# Reading a nanobody interface with a DUF2922 protein

The target was a DUF2922 domain-containing protein from Youngiibacter, possibly just one domain of it: MNSLSMVFVNKAGRNSTVRIPKVRTDVTELEIQELMNLLITKNVLFEGDQELESIDSAVITRQETMAV

The starting binder was a nanobody (VHH): QVQLVESGGGLVQAGGSLRLACIASGRTSEINLTAWFRQAPGKEREFVAAILGILGITYYGESVKGRFTISRDNAKNTVYLQMNRLKPEDTAVYFCAAAKKFTRSYYRPERYDFWGQGTQVTVSS

Computed backbone of the complex, before any changes:
Amino acid sequence: MNSLSMVFVNKAGRNSTVRIPKVRTDVTELEIQELMNLLITKNVLFEGDQELESIDSAVITRQETMAV
Amino acid sequence: QVQLVESGGGLVQAGGSLRLACIASGRTSEINLTAWFRQAPGKEREFVAAILGILGITYYGESVKGRFTISRDNAKNTVYLQMNRLKPEDTAVYFCAAAKKFTRSYYRPERYDFWGQGTQVTVSS
């Protein structure tokens, strides 16, 4: 299971993270970049000074369940 | 590194058209935003147009909207600026610029990581 954390800078100059709990294992950097471009451009998640301004970074975190 | 080379500048009469090209080389997969700026003698660099990401969302400066069109040919790593109905006020050195990260402040030159050397456009009356 892979989760995606997308880190932005908002209009207040603070980091703002949007997380998707389950993403495909083959998701590419270009697909993530395009999603982040879209989230900034459409500006649908936040209001006021919390609105997304720029891209900071993205991290994929891998979690596996072990049968014991 | 990314290298940008502009071409297509020249002398044209008012009302005419030119097409500028910005050819990118090197690590071009790092580019998220490509833009054109222009600078007339004694003036600050002015935002002209930008194209964002693979989906190709475009932005235009108010003074060129409706006359200029930015486009991209991904197979050639080239961004074009089609300039129609040119005016003497469009006379400037035109620069191609590229950024790795998108920002809503795309009109600010300091947000761009890579720059070409510029191409002269001269519009005679």
């Amino acid at each position: 299971m892979n989760s995606l954390s997308m880190v932005f800078v908002n209009k207040a100059g603070r980091n703002s993270t949007v997380r998707i709990p389950k993403v495909r294992t083959d998701v590419t950097e270009l697909e993530i970049q395009e999603l982040m471009n879209l989230l900034i451009t459409k500006n649908v998640l936040f209001e006021g000074d919390q609105e997304l301004e720029s891209i900071d970074s993205a991290v994929i975190t891998r979690q596996e369940t072990m049968a014991v | 590194q990314v290298q940008l080379v502009e071409s297509g500048g020249g002398l044209v009469q008012a009302g005419g058209s030119l097409r500028l090209a910005c050819i990118a080389s090197g690590r071009t997969s790092e580019i998220n935003l490509t833009a054109w700026f222009r600078q007339a003698p004694g003036k600050e660099r002015e935002f002209v147009a930008a194209i964002l990401g693979i989906l190709g969302i475009t932005y235009y400066g108010e003074s060129v909207k409706g006359r200029f069109t930015i486009s991209r040919d991904n197979a050639k790593n080239t961004v074009y600026l089609q300039m129609n109905r040119l005016k003497p006020e469009d006379t400037a050195v035109y620069f191609c610029a590229a950024a790795k990260k998108f920002t809503r402040s795309y009109y600010r030159p300091e947000r761009y990581d890579f720059w070409g050397q510029g191409t002269q456009v001269t519009v005679s009356s």

Residues are numbered sequentially along each chain, with no antibody numbering scheme. Every structure and outcome here was computed, and none comes from a binding measurement.

## The site

The site joined a helical surface of the target, including L30, Q33, E34, N37, I40 and T41, to a strand running from E53 to D56. In the starting model, the nanobody's CDR1 and CDR2 loops met the helix. CDR3 reached both parts and formed backbone hydrogen bonds with the strand.

Each variant made one substitution in the running best, which began as the starting nanobody.

## Where the three loops meet the target

F102L changed a CDR3 phenylalanine that rested against target N37 and I40 and shared a backbone hydrogen bond with target I55. The variant's engagement with the target likely faded sharply. The model found no reliable placement for it. Leucine is also hydrophobic, but may not cover the surface that a broad, flat ring does.

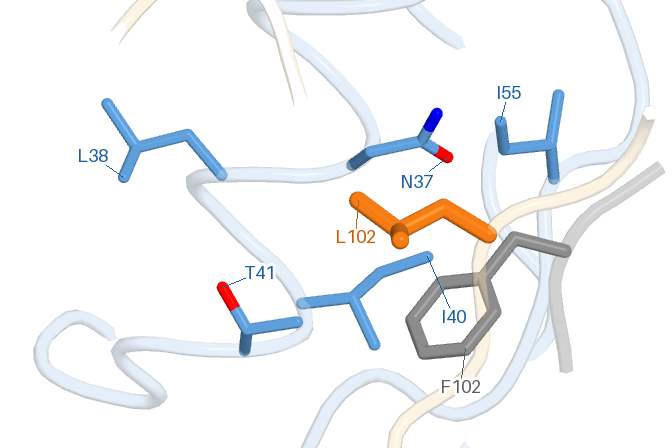
F102L beside target N37, I40, T41 and I55, with the old side chain in gray, the new one in orange and target residues in blue. These views use one predicted model apiece and draw its polar contacts as dashes; only those that persist from model to model count as bonds in the text.

Next door, T103N replaced a threonine that hydrogen-bonded to target E53. What it produced was much weaker predicted binding, with no dependable pose. Asparagine can donate hydrogen bonds too, so threonine's short reach or branched shape may have mattered.

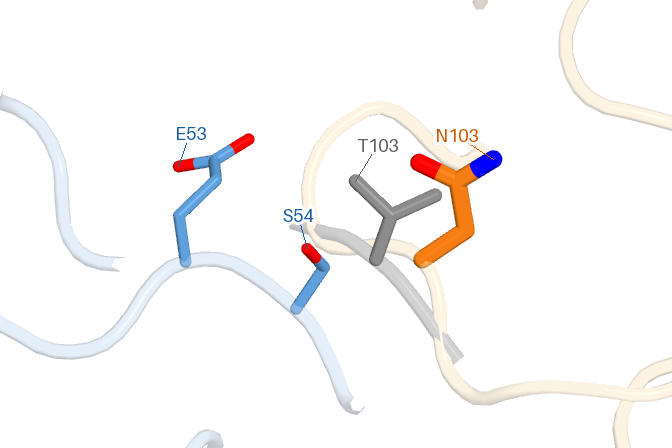
T103N overlaid on the earlier design's pose, near target E53 and S54.

I57L altered a CDR2 residue lying against target T41. In the model, it appeared to leave the binder far worse at binding, and the complex became uncertain. The two side chains are isomers, which suggests that this spot was sensitive to where the chain branches.

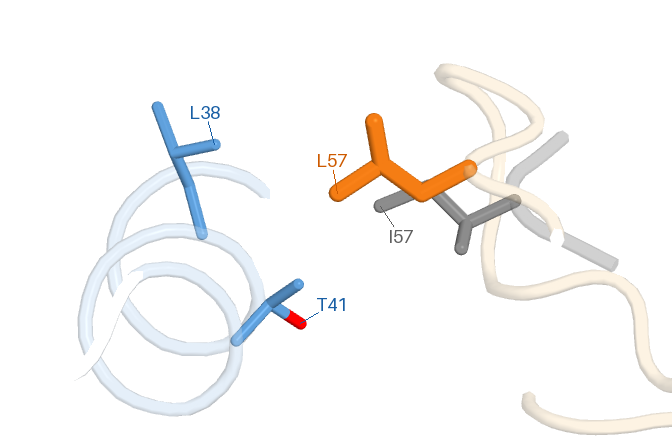
I57L near target L38 and T41.

In CDR1, N32V replaced an asparagine that leaned on target Q33 and hydrogen-bonded to both it and target N37. Engagement likely fell steeply, and no convincing pose emerged. Valine is similar in size but has no amide to pair with those of the target, a plausible cause.

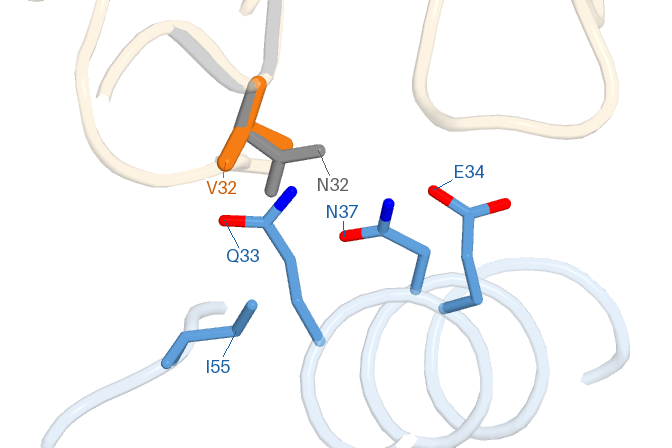
N32V overlaid on the earlier design's pose, near target Q33, E34, N37 and I55.

T103Y returned to the threonine bonded to target E53. The predicted result was far weaker binding, without a settled placement. Tyrosine keeps a hydroxyl but holds it at the end of a large ring, probably too far out for a position so close to the strand.

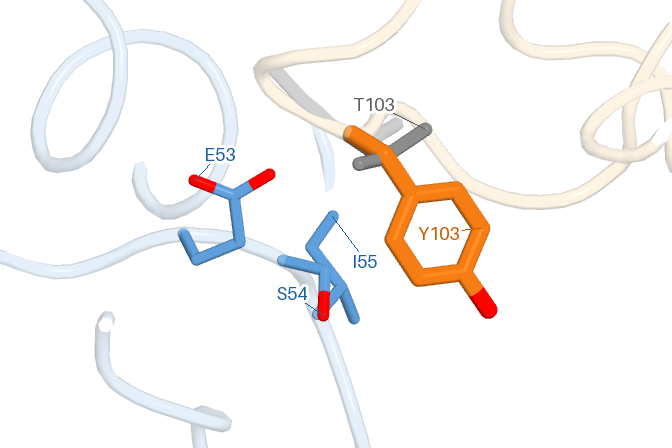
T103Y overlaid on the earlier design's pose, near target E53, S54 and I55.

## Along the target helix

I54R changed a CDR2 isoleucine that touched target L30 and E34, with its backbone hydrogen-bonded to E34. This appeared to leave the modelled binder no better or worse at binding, and it was not kept. Arginine preserved those contacts, perhaps through its long hydrocarbon stem, but formed no salt bridge with the glutamate. Elsewhere, binder N32 lost its hydrogen bond to target Q33.

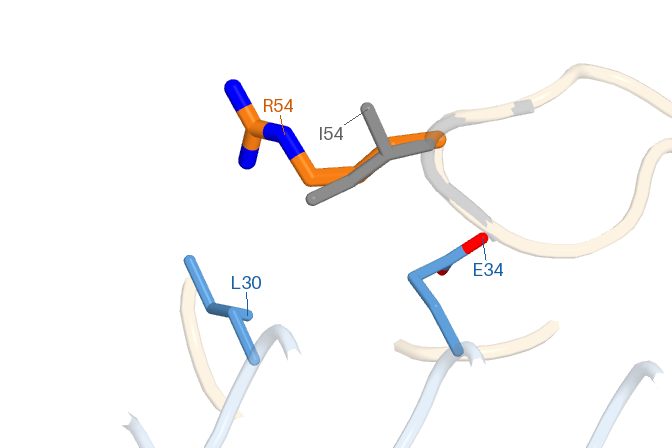
I54R beside target L30 and E34.

N32G removed the side chain that bonded to target Q33 and N37. Engagement likely dropped a long way, and the model could not place the binder with confidence. Glycine may loosen the loop, but the simplest reading of this and N32V together is that the amide was needed.

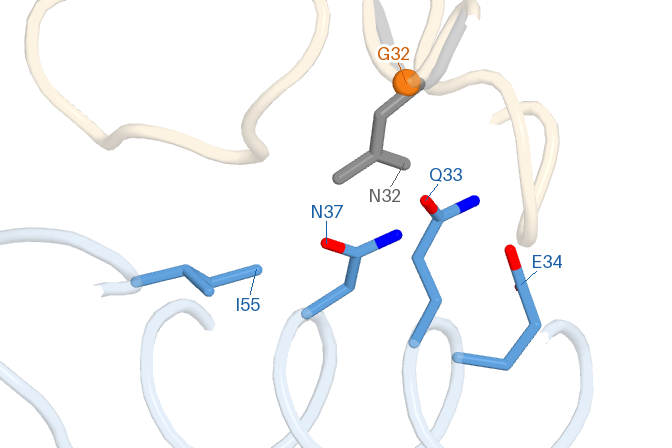
N32G overlaid on the earlier design's pose, near target Q33, E34, N37 and I55.

## CDR3 beside the target strand

R104K replaced an arginine that lay against target I40 and E53, hydrogen-bonded to the backbone of I40, and paired its own backbone with that of E53. It produced tighter predicted binding and became the running best. Lysine retained the I40 contact and the backbone pairing but gave up the other interactions. The contacts do not explain the gain, though a slimmer side chain with the same charge may have fitted more easily.

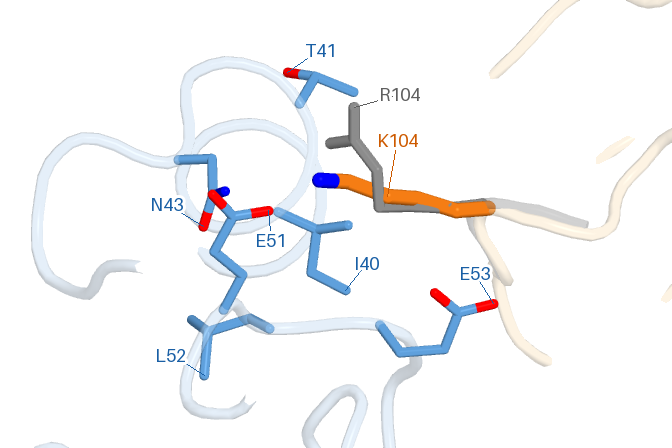
R104K near target I40, T41, N43, L52 and E53.

F102M changed the phenylalanine, which now touched target T41 as well as N37 and I40 and still bonded to the I55 backbone. In the model, it left the binder much worse at binding, with no trustworthy pose. Flexible methionine did not stand in for the ring either, pointing to a need for aromatic shape.

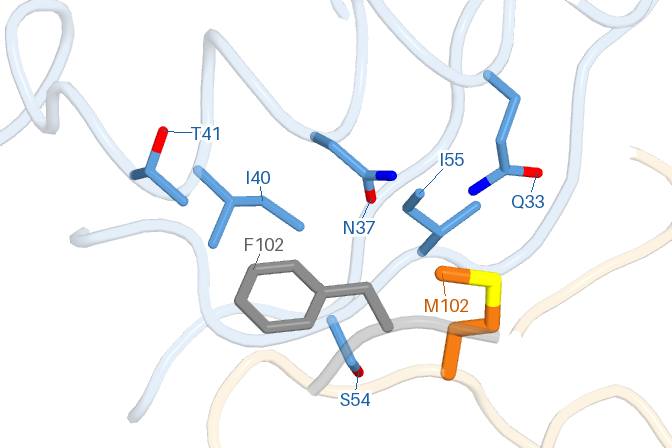
F102M near target Q33, N37, I40, T41, S54 and I55.

S105G trimmed a serine that hydrogen-bonded to target E53 through both side chain and backbone. Engagement likely weakened. Glycine only grazed E53, so losing the hydroxyl and freeing the backbone may have loosened this end of the strand pairing.

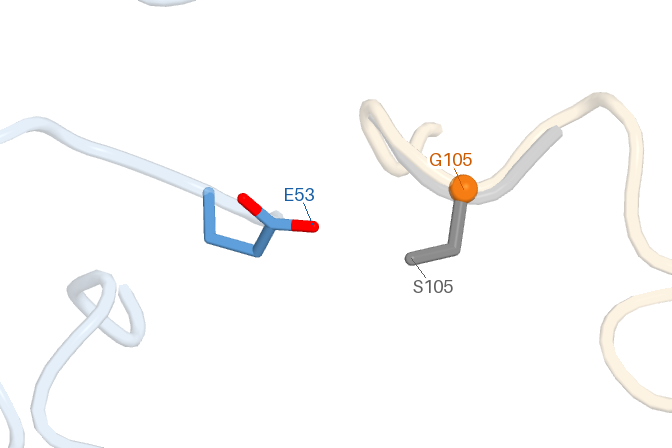
S105G beside target E53.

## Around the target's acidic residues

L55K replaced a CDR2 leucine that rested on target L38 and bonded through its backbone to target E34. Tighter binding was the predicted result, and the variant, R104K+L55K, became the running best. The lysine itself made only a glancing contact with E34. Over in CDR3, however, binder K104 settled against target E53, and binder R111 formed a salt bridge with that glutamate. The benefit may have come from a small shift in pose, or from adding positive charge near an acidic surface.

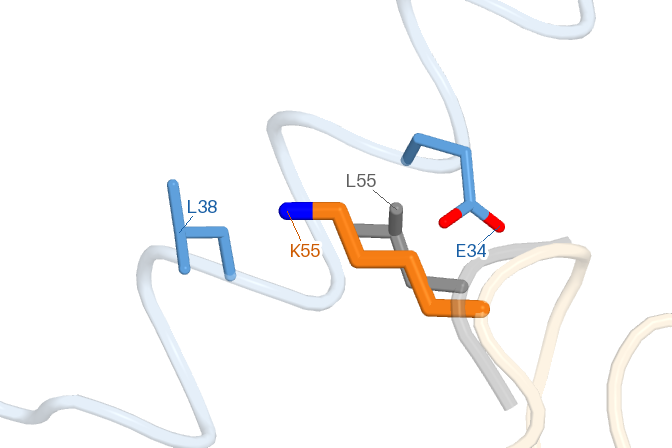
L55K near target E34 and L38.

T103E put an acid in place of the threonine bonded to target E53. It appeared to make the modelled binder far worse at binding, and no clear pose remained. Repulsion between the glutamates could have contributed. Since neutral asparagine and tyrosine also fared badly, a need for threonine's compact shape is the broader explanation.

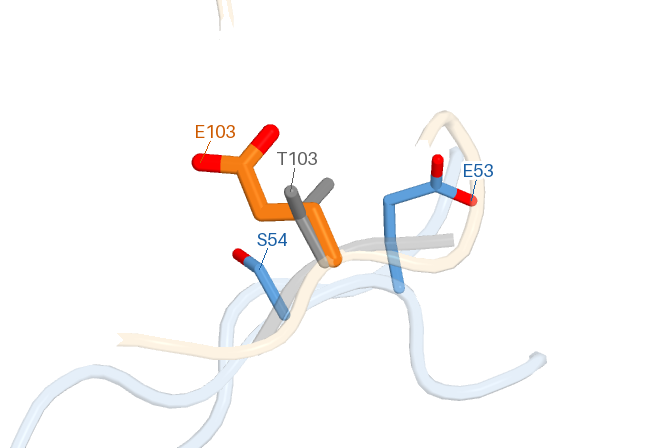
T103E near target E53 and S54.

K101M changed a CDR3 lysine that lay along target I55 and D56 and hydrogen-bonded to the D56 backbone. Engagement likely declined. Methionine held on to I55 but lost D56, suggesting that the lysine's charged tip was useful. Binder T103 gained a contact with target S54, while the hydrogen bond from binder N32 to target Q33 and the salt bridge from binder R111 to target E53 disappeared.

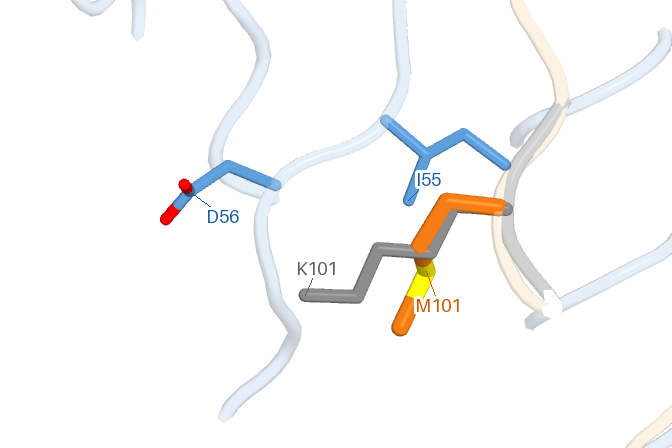
K101M beside target I55 and D56.

I54L revisited the isoleucine touching target L30 and E34. It produced essentially unaltered predicted binding, so isoleucine stayed. Leucine kept the E34 contact and backbone hydrogen bond but no longer reached L30. Together with I54R, this suggests a tolerant position where the L30 contact counted for little.

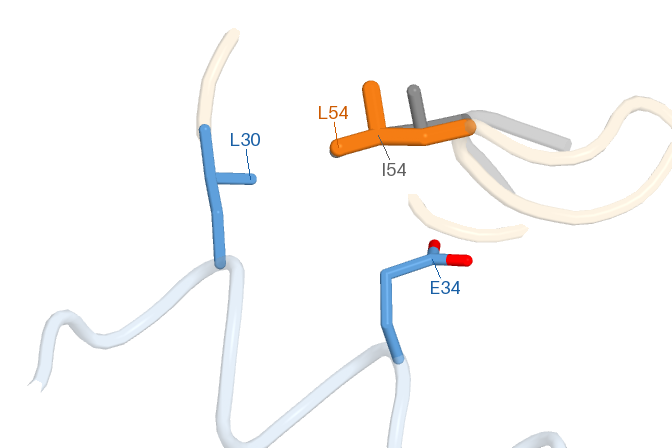
I54L near target L30 and E34.

## Within CDR2 and CDR3

F102L was tried again, now alongside R104K+L55K, with the ring touching target N37, I40 and T41 and the backbone bonded to target I55. In the model, it left the binder far worse at binding, once more without a reliable placement. The two lysines apparently could not compensate for the missing ring.

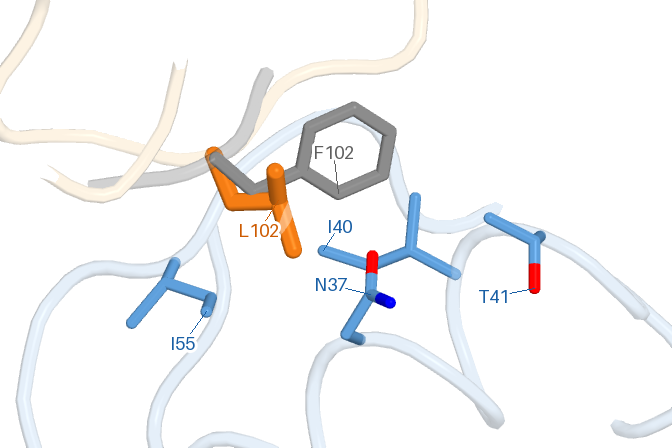
F102L near target N37, I40, T41 and I55.

F102Y added a hydroxyl to that same ring. Engagement likely faded, though less than with leucine or methionine. Tyrosine kept the phenylalanine's contacts and also pressed against target I55, supporting the idea that a ring held the pose. The contacts leave the decline unexplained, but partly burying a hydroxyl without a partner could carry a cost.

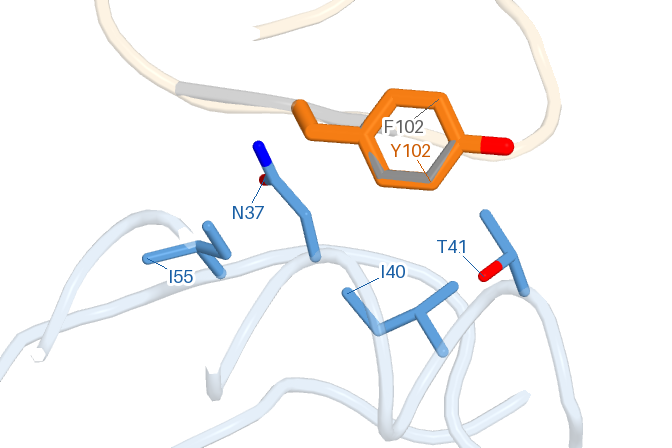
F102Y beside target N37, I40, T41 and I55.

G53S added a side chain to a CDR2 glycine that only brushed target E34 and N37. What it produced was much weaker predicted binding and an uncertain complex. There may have been no room so near the helix, or the loop may have needed a backbone conformation that glycine adopts most easily.

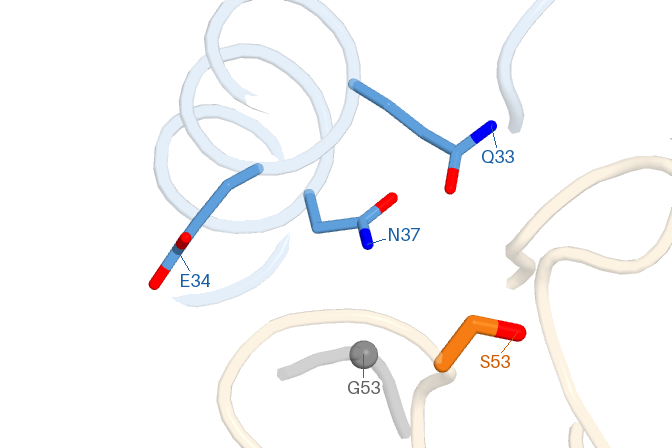
G53S near target Q33, E34 and N37.

A99L enlarged an alanine near the start of CDR3 that had no lasting contact with the target. In the model, it left the binder better at binding, and it joined the running best. Leucine made no steady contact either. Binder K55 gained a backbone hydrogen bond to target E34, while binder F102 drew away from target N37, and the K104 side-chain contact and R111 salt bridge with target E53 were lost. These changes do not account for the improvement. Leucine may have helped by supporting the loop's shape within the nanobody.

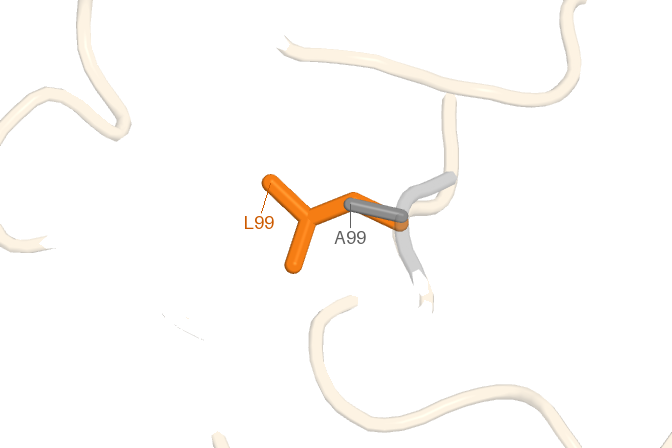
A99L, with no target residue close enough to be drawn.

K104L replaced the lysine that touched target I40, paired its backbone with target E53 and sat near the like charge of target K11. Engagement likely fell sharply, leaving no credible pose. Any relief from repulsion was apparently outweighed. Both arginine and lysine had supported a pose, so the position probably needed a long side chain, a positive charge near E53, or both.

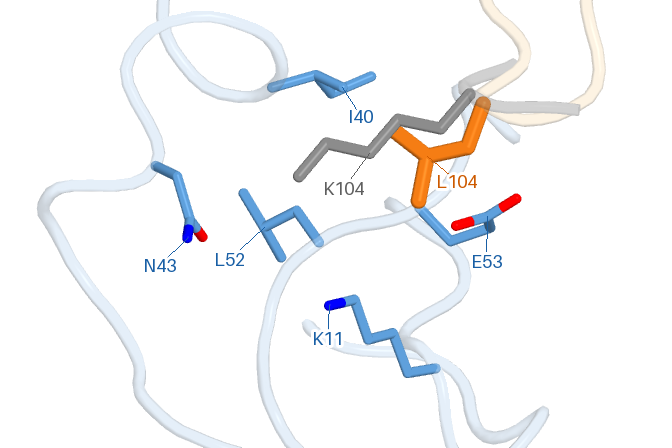
K104L overlaid on the earlier design's pose, near target K11, I40, N43, L52 and E53.

## The resulting complex

The best design overall was R104K+L55K+A99L. It was predicted to bind far better than the starting nanobody, with a confidently modelled interface.

Its sequence was: QVQLVESGGGLVQAGGSLRLACIASGRTSEINLTAWFRQAPGKEREFVAAILGIKGITYYGESVKGRFTISRDNAKNTVYLQMNRLKPEDTAVYFCAALKKFTKSYYRPERYDFWGQGTQVTVSS

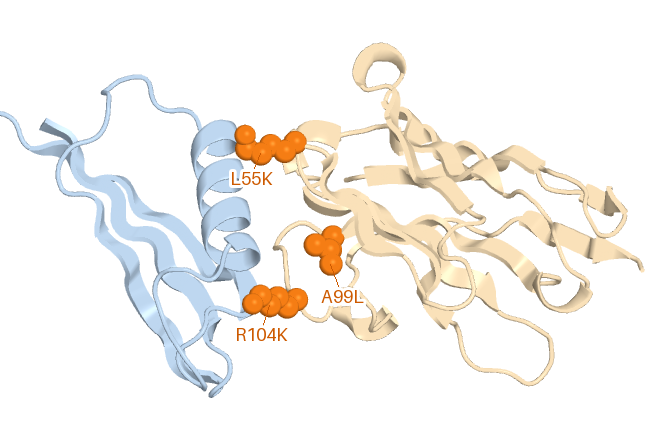
The whole final complex, with the target in pale blue, the binder in pale orange and side chains that differ from the start as orange spheres.

## What this target wants from a binder

The predictions favor a CDR3 that pairs its backbone with the target strand at E53 and I55. Binder position 102 did best with phenylalanine, lying against target I40, T41 and I55. Around it, the model preferred lysine at 101 to reach target D56, compact threonine at 103, lysine over arginine at 104, and serine at 105 to bond with target E53.

On the helix, the predictions favor binder N32 for its hydrogen bonds to target Q33 and N37, glycine at binder position 53, and isoleucine at 57 against target T41. Binder position 54 accepted isoleucine, leucine or arginine about equally. Lysine at 55 and leucine at 99 each improved predicted binding, probably indirectly, as neither side chain made a firm target contact.

The changes the predictions argue against most strongly are removing the ring at binder position 102 or the amide at 32, enlarging 53 or 103, and putting leucine at 57 or 104. Even conservative swaps within one chemical class could be costly, so shape deserves as much attention here as polarity or charge.